The binder covers a largely hydrophobic face of a ChrR-like cupin domain-containing protein from Pseudomonadota. Strands rich in leucine, methionine and aromatic residues form the floor, bordered by the target's N-terminal helix and an acidic loop. The binder, an 81-residue minibinder, lays its first two helices across this floor, with the third at the edge. All structures here are models, and every effect on binding is predicted by scoring them rather than measured.

Target sequence: MDALKAVEKFPDNPEANDKLLRLVMGKVDIPDVEFEEMEPGLRNNVLIHVLFNNKNEDPVGSDAALIKYLPGAFVPLHLHRGYKMVLVLQGEYIENGEVHSPGSLIIRAPGTTHSMRSNSGCVILAMRDIPVKQLT

Starting binder: MSKPEKLLIEVLQSLLDLMAEAVKAKNYEEVRILAFVLKILIKILKKDVKKKGGKEDKEYEKALDKAEKRLEKIVEEFKKQ

## Mutant 1: K39R, K47G, K79E

Together, K39R, K47G and K79E are predicted to impair binding severely. Lys39 lies against target Leu4 and Val7, Lys47 pairs with target Asp58, and Lys79 has no lasting partner. The mutant cannot be placed reliably. Glycine removes the salt bridge and may loosen helix 2, but the edits cannot be judged separately.

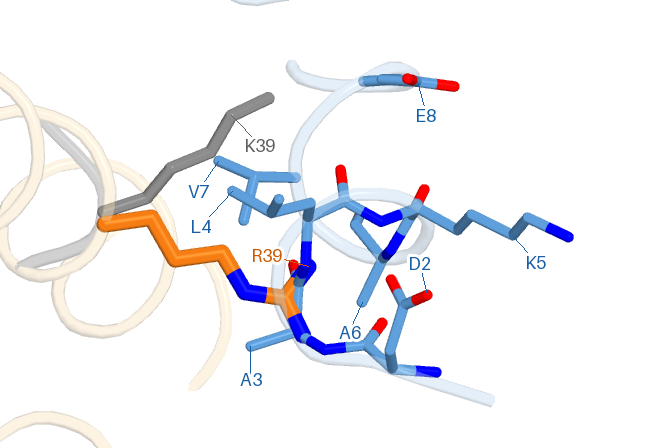
K39R overlaid on the earlier pose near target Leu4 and Val7, with the old side chain gray, the new one orange and target residues blue. Only one of the repeated predictions is pictured each time, with dashes for its possible hydrogen bonds; only those that persist from model to model count as bonds in the text.

## Mutant 2: V11E

V11E is computed to be unfavorable. Val11, on helix 1, rests on target Leu87 and Leu125, and with glutamate the binding mode becomes uncertain. Burying a carboxylate between leucines is the likely cost.

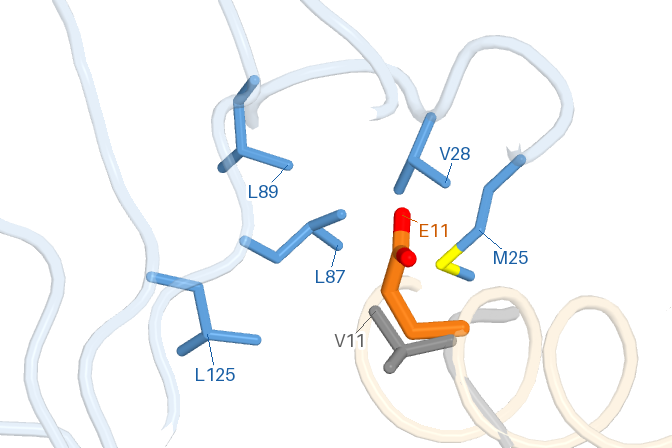
V11E overlaid on the earlier pose, with target Leu87 and Leu125.

## Mutant 3: E10R

E10R is inferior by the score. Glu10 only grazes target Val28, yet the charge reversal leaves no dependable pose. So slight a contact does not explain the result.

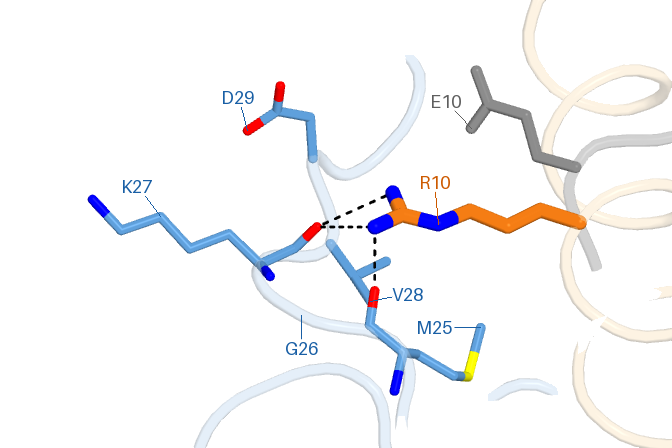
E10R beside target Lys27, Val28 and Asp29.

## Mutant 4: P4T, K51Q

P4T with K51Q is predicted to improve binding, and this mutant becomes the best design so far. Thr4 keeps the proline's contact with target Leu51. On helix 2, Lys51 merely brushes target Asn54, whereas Gln51 settles against it and hydrogen-bonds to target Glu57. The amide seems suited to this polar rim, though either edit could be responsible.

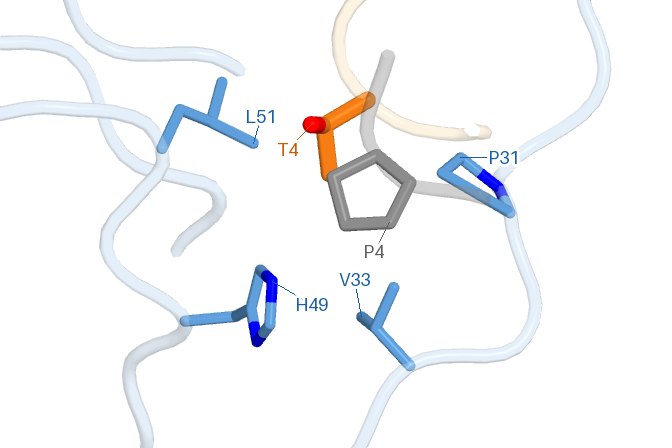
P4T with target Pro31, His49 and Leu51.

## Mutant 5: L41I

L41I is superior by the score and is kept. In the preceding model Leu41, on helix 2, touches only target Met127, while isoleucine reaches target Met85 as well. Branching nearer the backbone probably fits this methionine pair better.

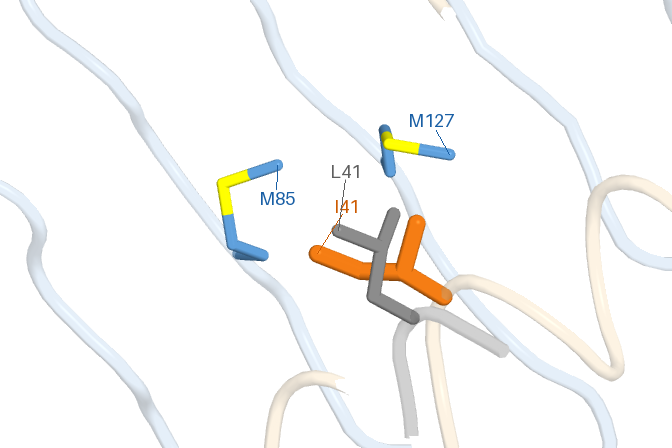
L41I with target Met85 and Met127.

## Mutant 6: L7G, L18F, I41E

The combination of L7G, L18F and I41E is computed to be strongly unfavorable. Leu7 contacts target Pro31 and Leu66, Leu18 meets target Leu23, and Ile41 sits on the two methionines. No convincing complex remains. Stripping one hydrophobic side chain and charging another are plausible causes, and the phenylalanine's share is unknown.

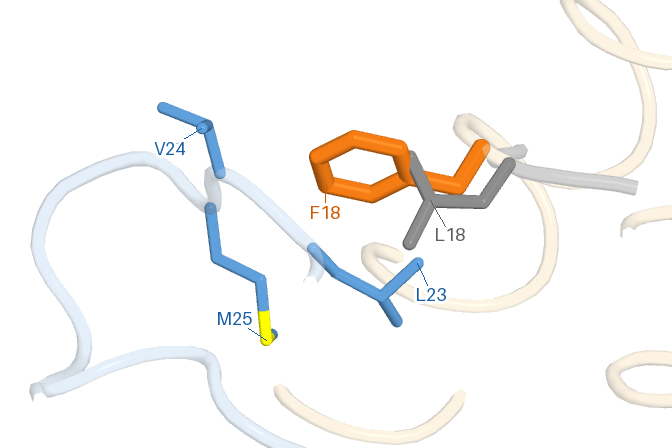
L18F near target Leu23, Val24 and Met25.

## Mutant 7: A35I, Y60I

A35I with Y60I is predicted to impair binding. Ala35 hardly reaches target Val7, while isoleucine engages both it and target Phe10. Binder position 60, on helix 3, stays off the interface. Meanwhile Ile44 loses target Asp129 and Leu45 loses target Phe52, so the local gain may come at the expense of seating further along helix 2.

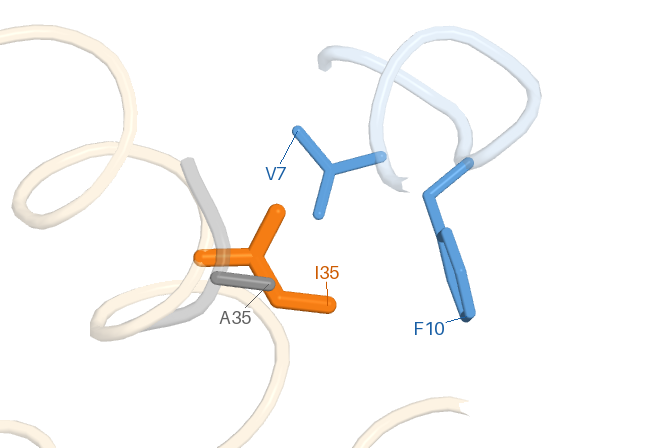
A35I with target Val7 and Phe10, the old binder overlaid on the new pose.

## Mutant 8: L8K, I44F

By the score, L8K plus I44F is far inferior. Leu8 touches target Leu51, Phe52 and Leu125, and Ile44 nestles among target Phe52, Ser62, Met127, Arg128 and Asp129. The mutant finds no credible placement. Lysine brings charge into a greasy patch and a rigid ring may crowd position 44, so either could be at fault.

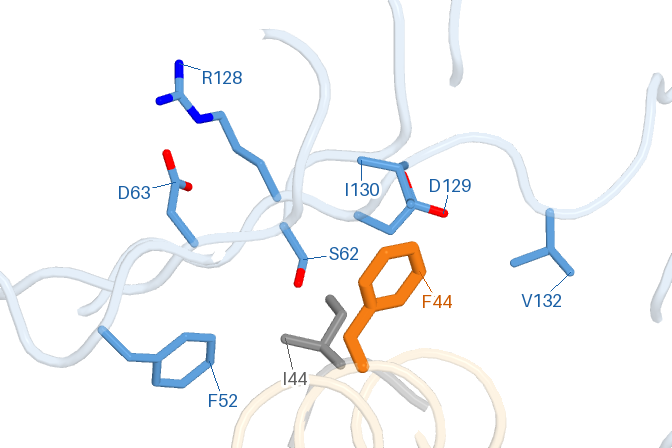
I44F overlaid on the earlier pose, with target Phe52, Ser62, Arg128 and Asp129.

## Mutant 9: L18T

L18T is computed to be favorable and is carried forward. Threonine preserves the leucine's contact with target Leu23 and adds a hydrogen bond to the backbone of target Val24, which may be what helps.

The pose also shifts. Binder Ser14, Asp17 and Glu29 gain target Met25, Val24 and Lys19, respectively, the last through a salt bridge. Binder Ile40, Ile44 and Gln51 give up packing with target Tyr83, Asp129 and Asn54.

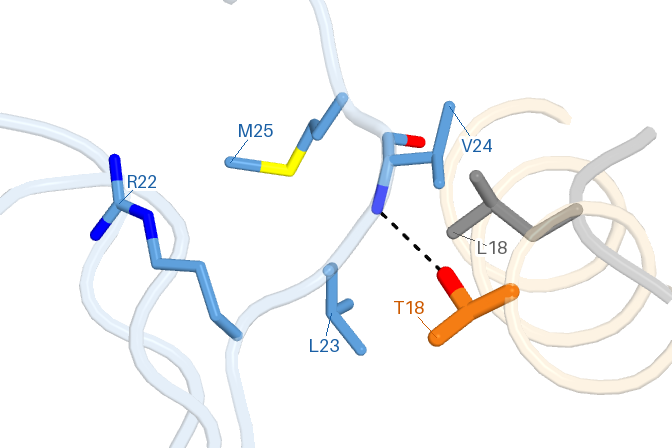
L18T with target Leu23, Val24 and Met25.

## Mutant 10: L8T

L8T is predicted to impair binding greatly. Leu8, on helix 1, now rests on target Leu125, and with threonine the docking is unresolved. A short, partly polar side chain probably cannot cover this nonpolar spot.

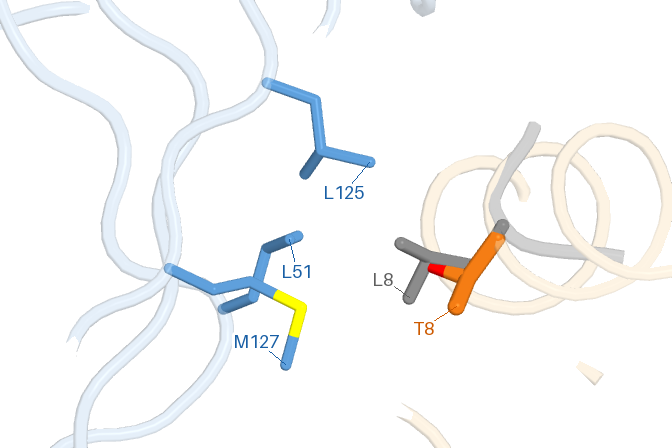
L8T near target Leu51, Leu125 and Met127.

## Mutant 11: L8A

L8A is far inferior by the score. Alanine loses the contact with target Leu125 and finds no steady replacement. Since it adds no polarity, the site appears to need leucine's reach and bulk.

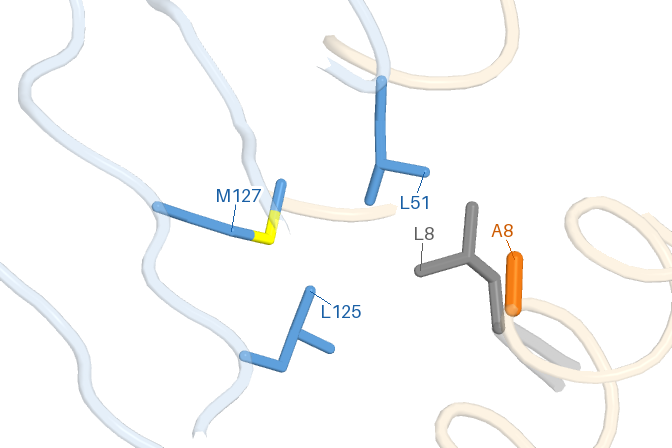
L8A near target Leu51, Leu125 and Met127.

## Mutant 12: R32M, Q51T

R32M with Q51T leaves predicted binding about the same, and neither is kept. Methionine drops the contact Arg32 makes with target Phe10. Thr51 only skims target Glu57, losing glutamine's hydrogen bond. Neither rim contact seems essential.

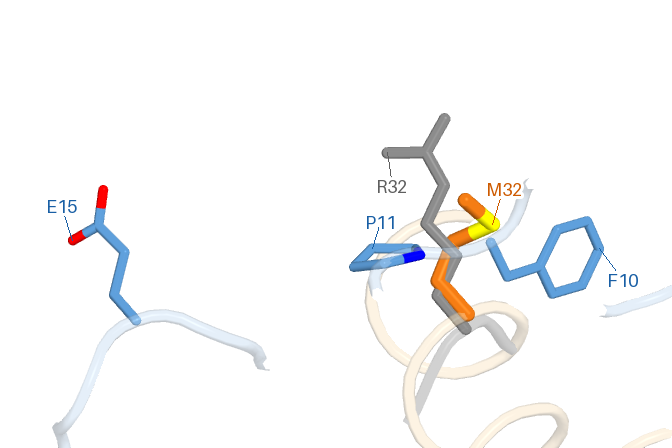
R32M near target Phe10, Pro11 and Glu15.

## Mutant 13: L7F, I44M

L7F with I44M is predicted to improve binding, giving a new best design so far. Phe7 retains target Pro31 and Leu66 and adds target Val28, Leu89 and Leu125. Met44 keeps target Phe52 and Ser62 and extends to target Met127, Arg128 and Asp129. Both plausibly fill spare room, but their shares cannot be separated.

Elsewhere, binder Glu10 and Ile40 gain target Val28 and Asp129, while binder Leu8 and Ser14 lose target Leu125 and Met25.

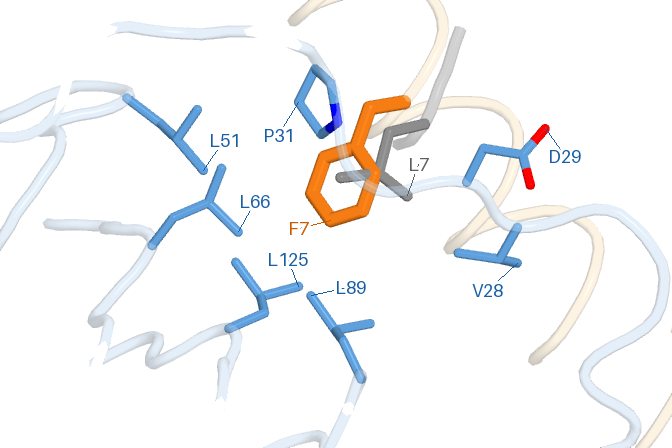
L7F among target Val28, Pro31, Leu66, Leu89 and Leu125.

## Mutant 14: F36V

F36V is computed to be roughly neutral and is not adopted. Valine gives up the contact of Phe36 with target Tyr83, and binder Ile40 loses target Asp129. The aromatic pairing apparently contributes little in this design.

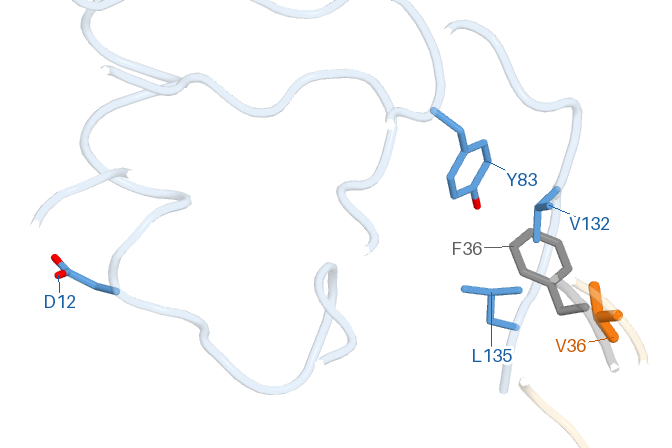
F36V near target Asp12 and Tyr83.

## Mutant 15: I40M, L45F, D57S

The mutant carrying I40M, L45F and D57S is superior by the score, and all three edits stay. Met40 keeps target Met85 and trades target Asp129 for Tyr83, a better chemical match. Phe45 holds target Phe52 and adds target Met127. Binder position 57, in a loop, has no steady partner before or after.

Binder Phe7 and Leu8 also gain target Leu51 and Phe52, and Met44 forms a backbone hydrogen bond with target Asn54. Fuller coverage of the floor is a likely explanation, though no edit is isolated.

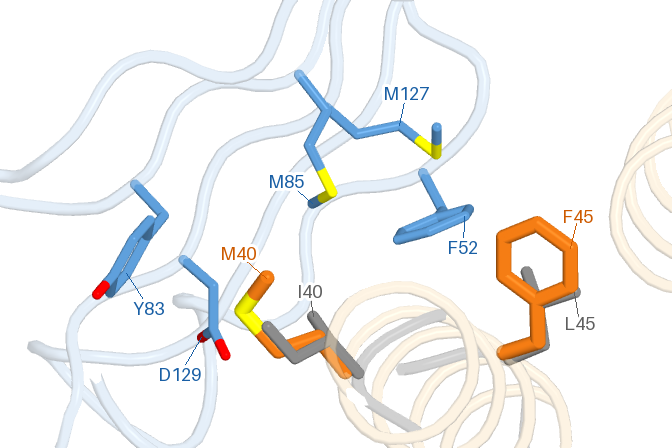
I40M and L45F with target Phe52, Tyr83, Met85 and Met127.

## Mutant 16: A35L

A35L makes no real difference to the score and is set aside. Leucine adds target Val7 to alanine's contact with target Phe10, and binder Gln51 hydrogen-bonds to the backbone of target Asn56. Binder Glu10 also escapes the like charge of target Asp29. However, Arg32 leaves target Phe10 and Lys47 loses its salt bridge to target Asp58, so gains and losses may cancel.

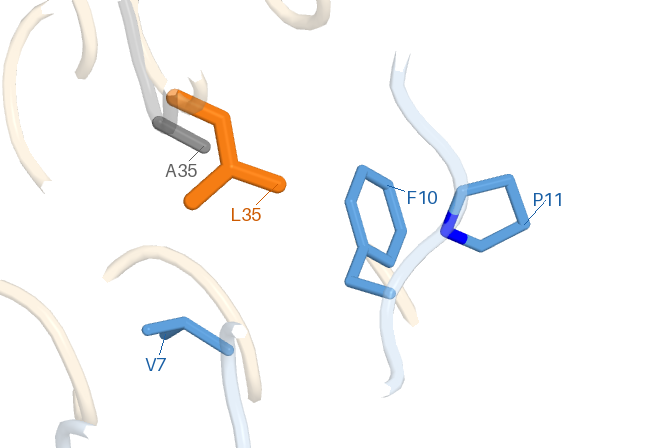
A35L with target Val7, Phe10 and Pro11.

## Mutant 17: R32K, E72Q

Predicted binding is essentially unchanged by R32K with E72Q, and neither is retained. Lysine lies against target Phe10 as arginine does, while Gln72 loses glutamate's contact with target Ala3. Binder Met44 gains target Met85, and binder Lys3 loses target Pro31. These exchanges seem to matter little.

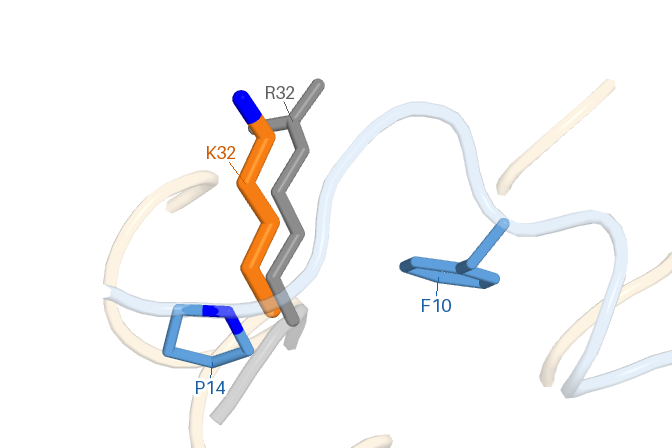
R32K with target Phe10 and Pro14.

## What this target wants

The best design overall is mutant 15, which carries P4T, L7F, L18T, I40M, L41I, I44M, L45F, K51Q and D57S. It is predicted to bind far better than the start, with a confidently modelled interface.

Final binder: MSKTEKFLIEVLQSLLDTMAEAVKAKNYEEVRILAFVLKMIIKMFKKDVKQKGGKESKEYEKALDKAEKRLEKIVEEFKKQ

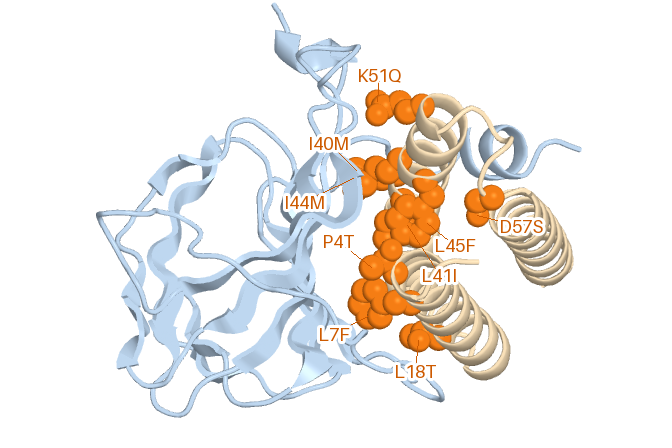
The final complex, with the target pale blue, the binder pale orange and the side chains that differ from the start as orange spheres.

The predictions favor a continuous hydrophobic face on two helices. On helix 1, that means leucine's bulk at position 8, a nonpolar residue at 11 against target Leu87 and Leu125, and probably an aromatic ring at 7. On helix 2, isoleucine at 41 suits target Met85 and Met127. Methionines at 40 and 44 and phenylalanine at 45 extend the cover to target Tyr83 and Phe52, although each is tested only alongside other edits.

At the edge, the models favor threonine at binder position 18, which combines nonpolar contact with a hydrogen bond to the target backbone. Binder positions 32, 36 and 51 look tolerant, and extra bulk at 35 brings no computed benefit.

The predictions argue against shrinking Leu8, placing arginine at binder position 10 and putting charge on the hydrophobic face, most clearly at 11. Glycine within the contacting helices and phenylalanine at 44 are also suspect, but appear only in combinations.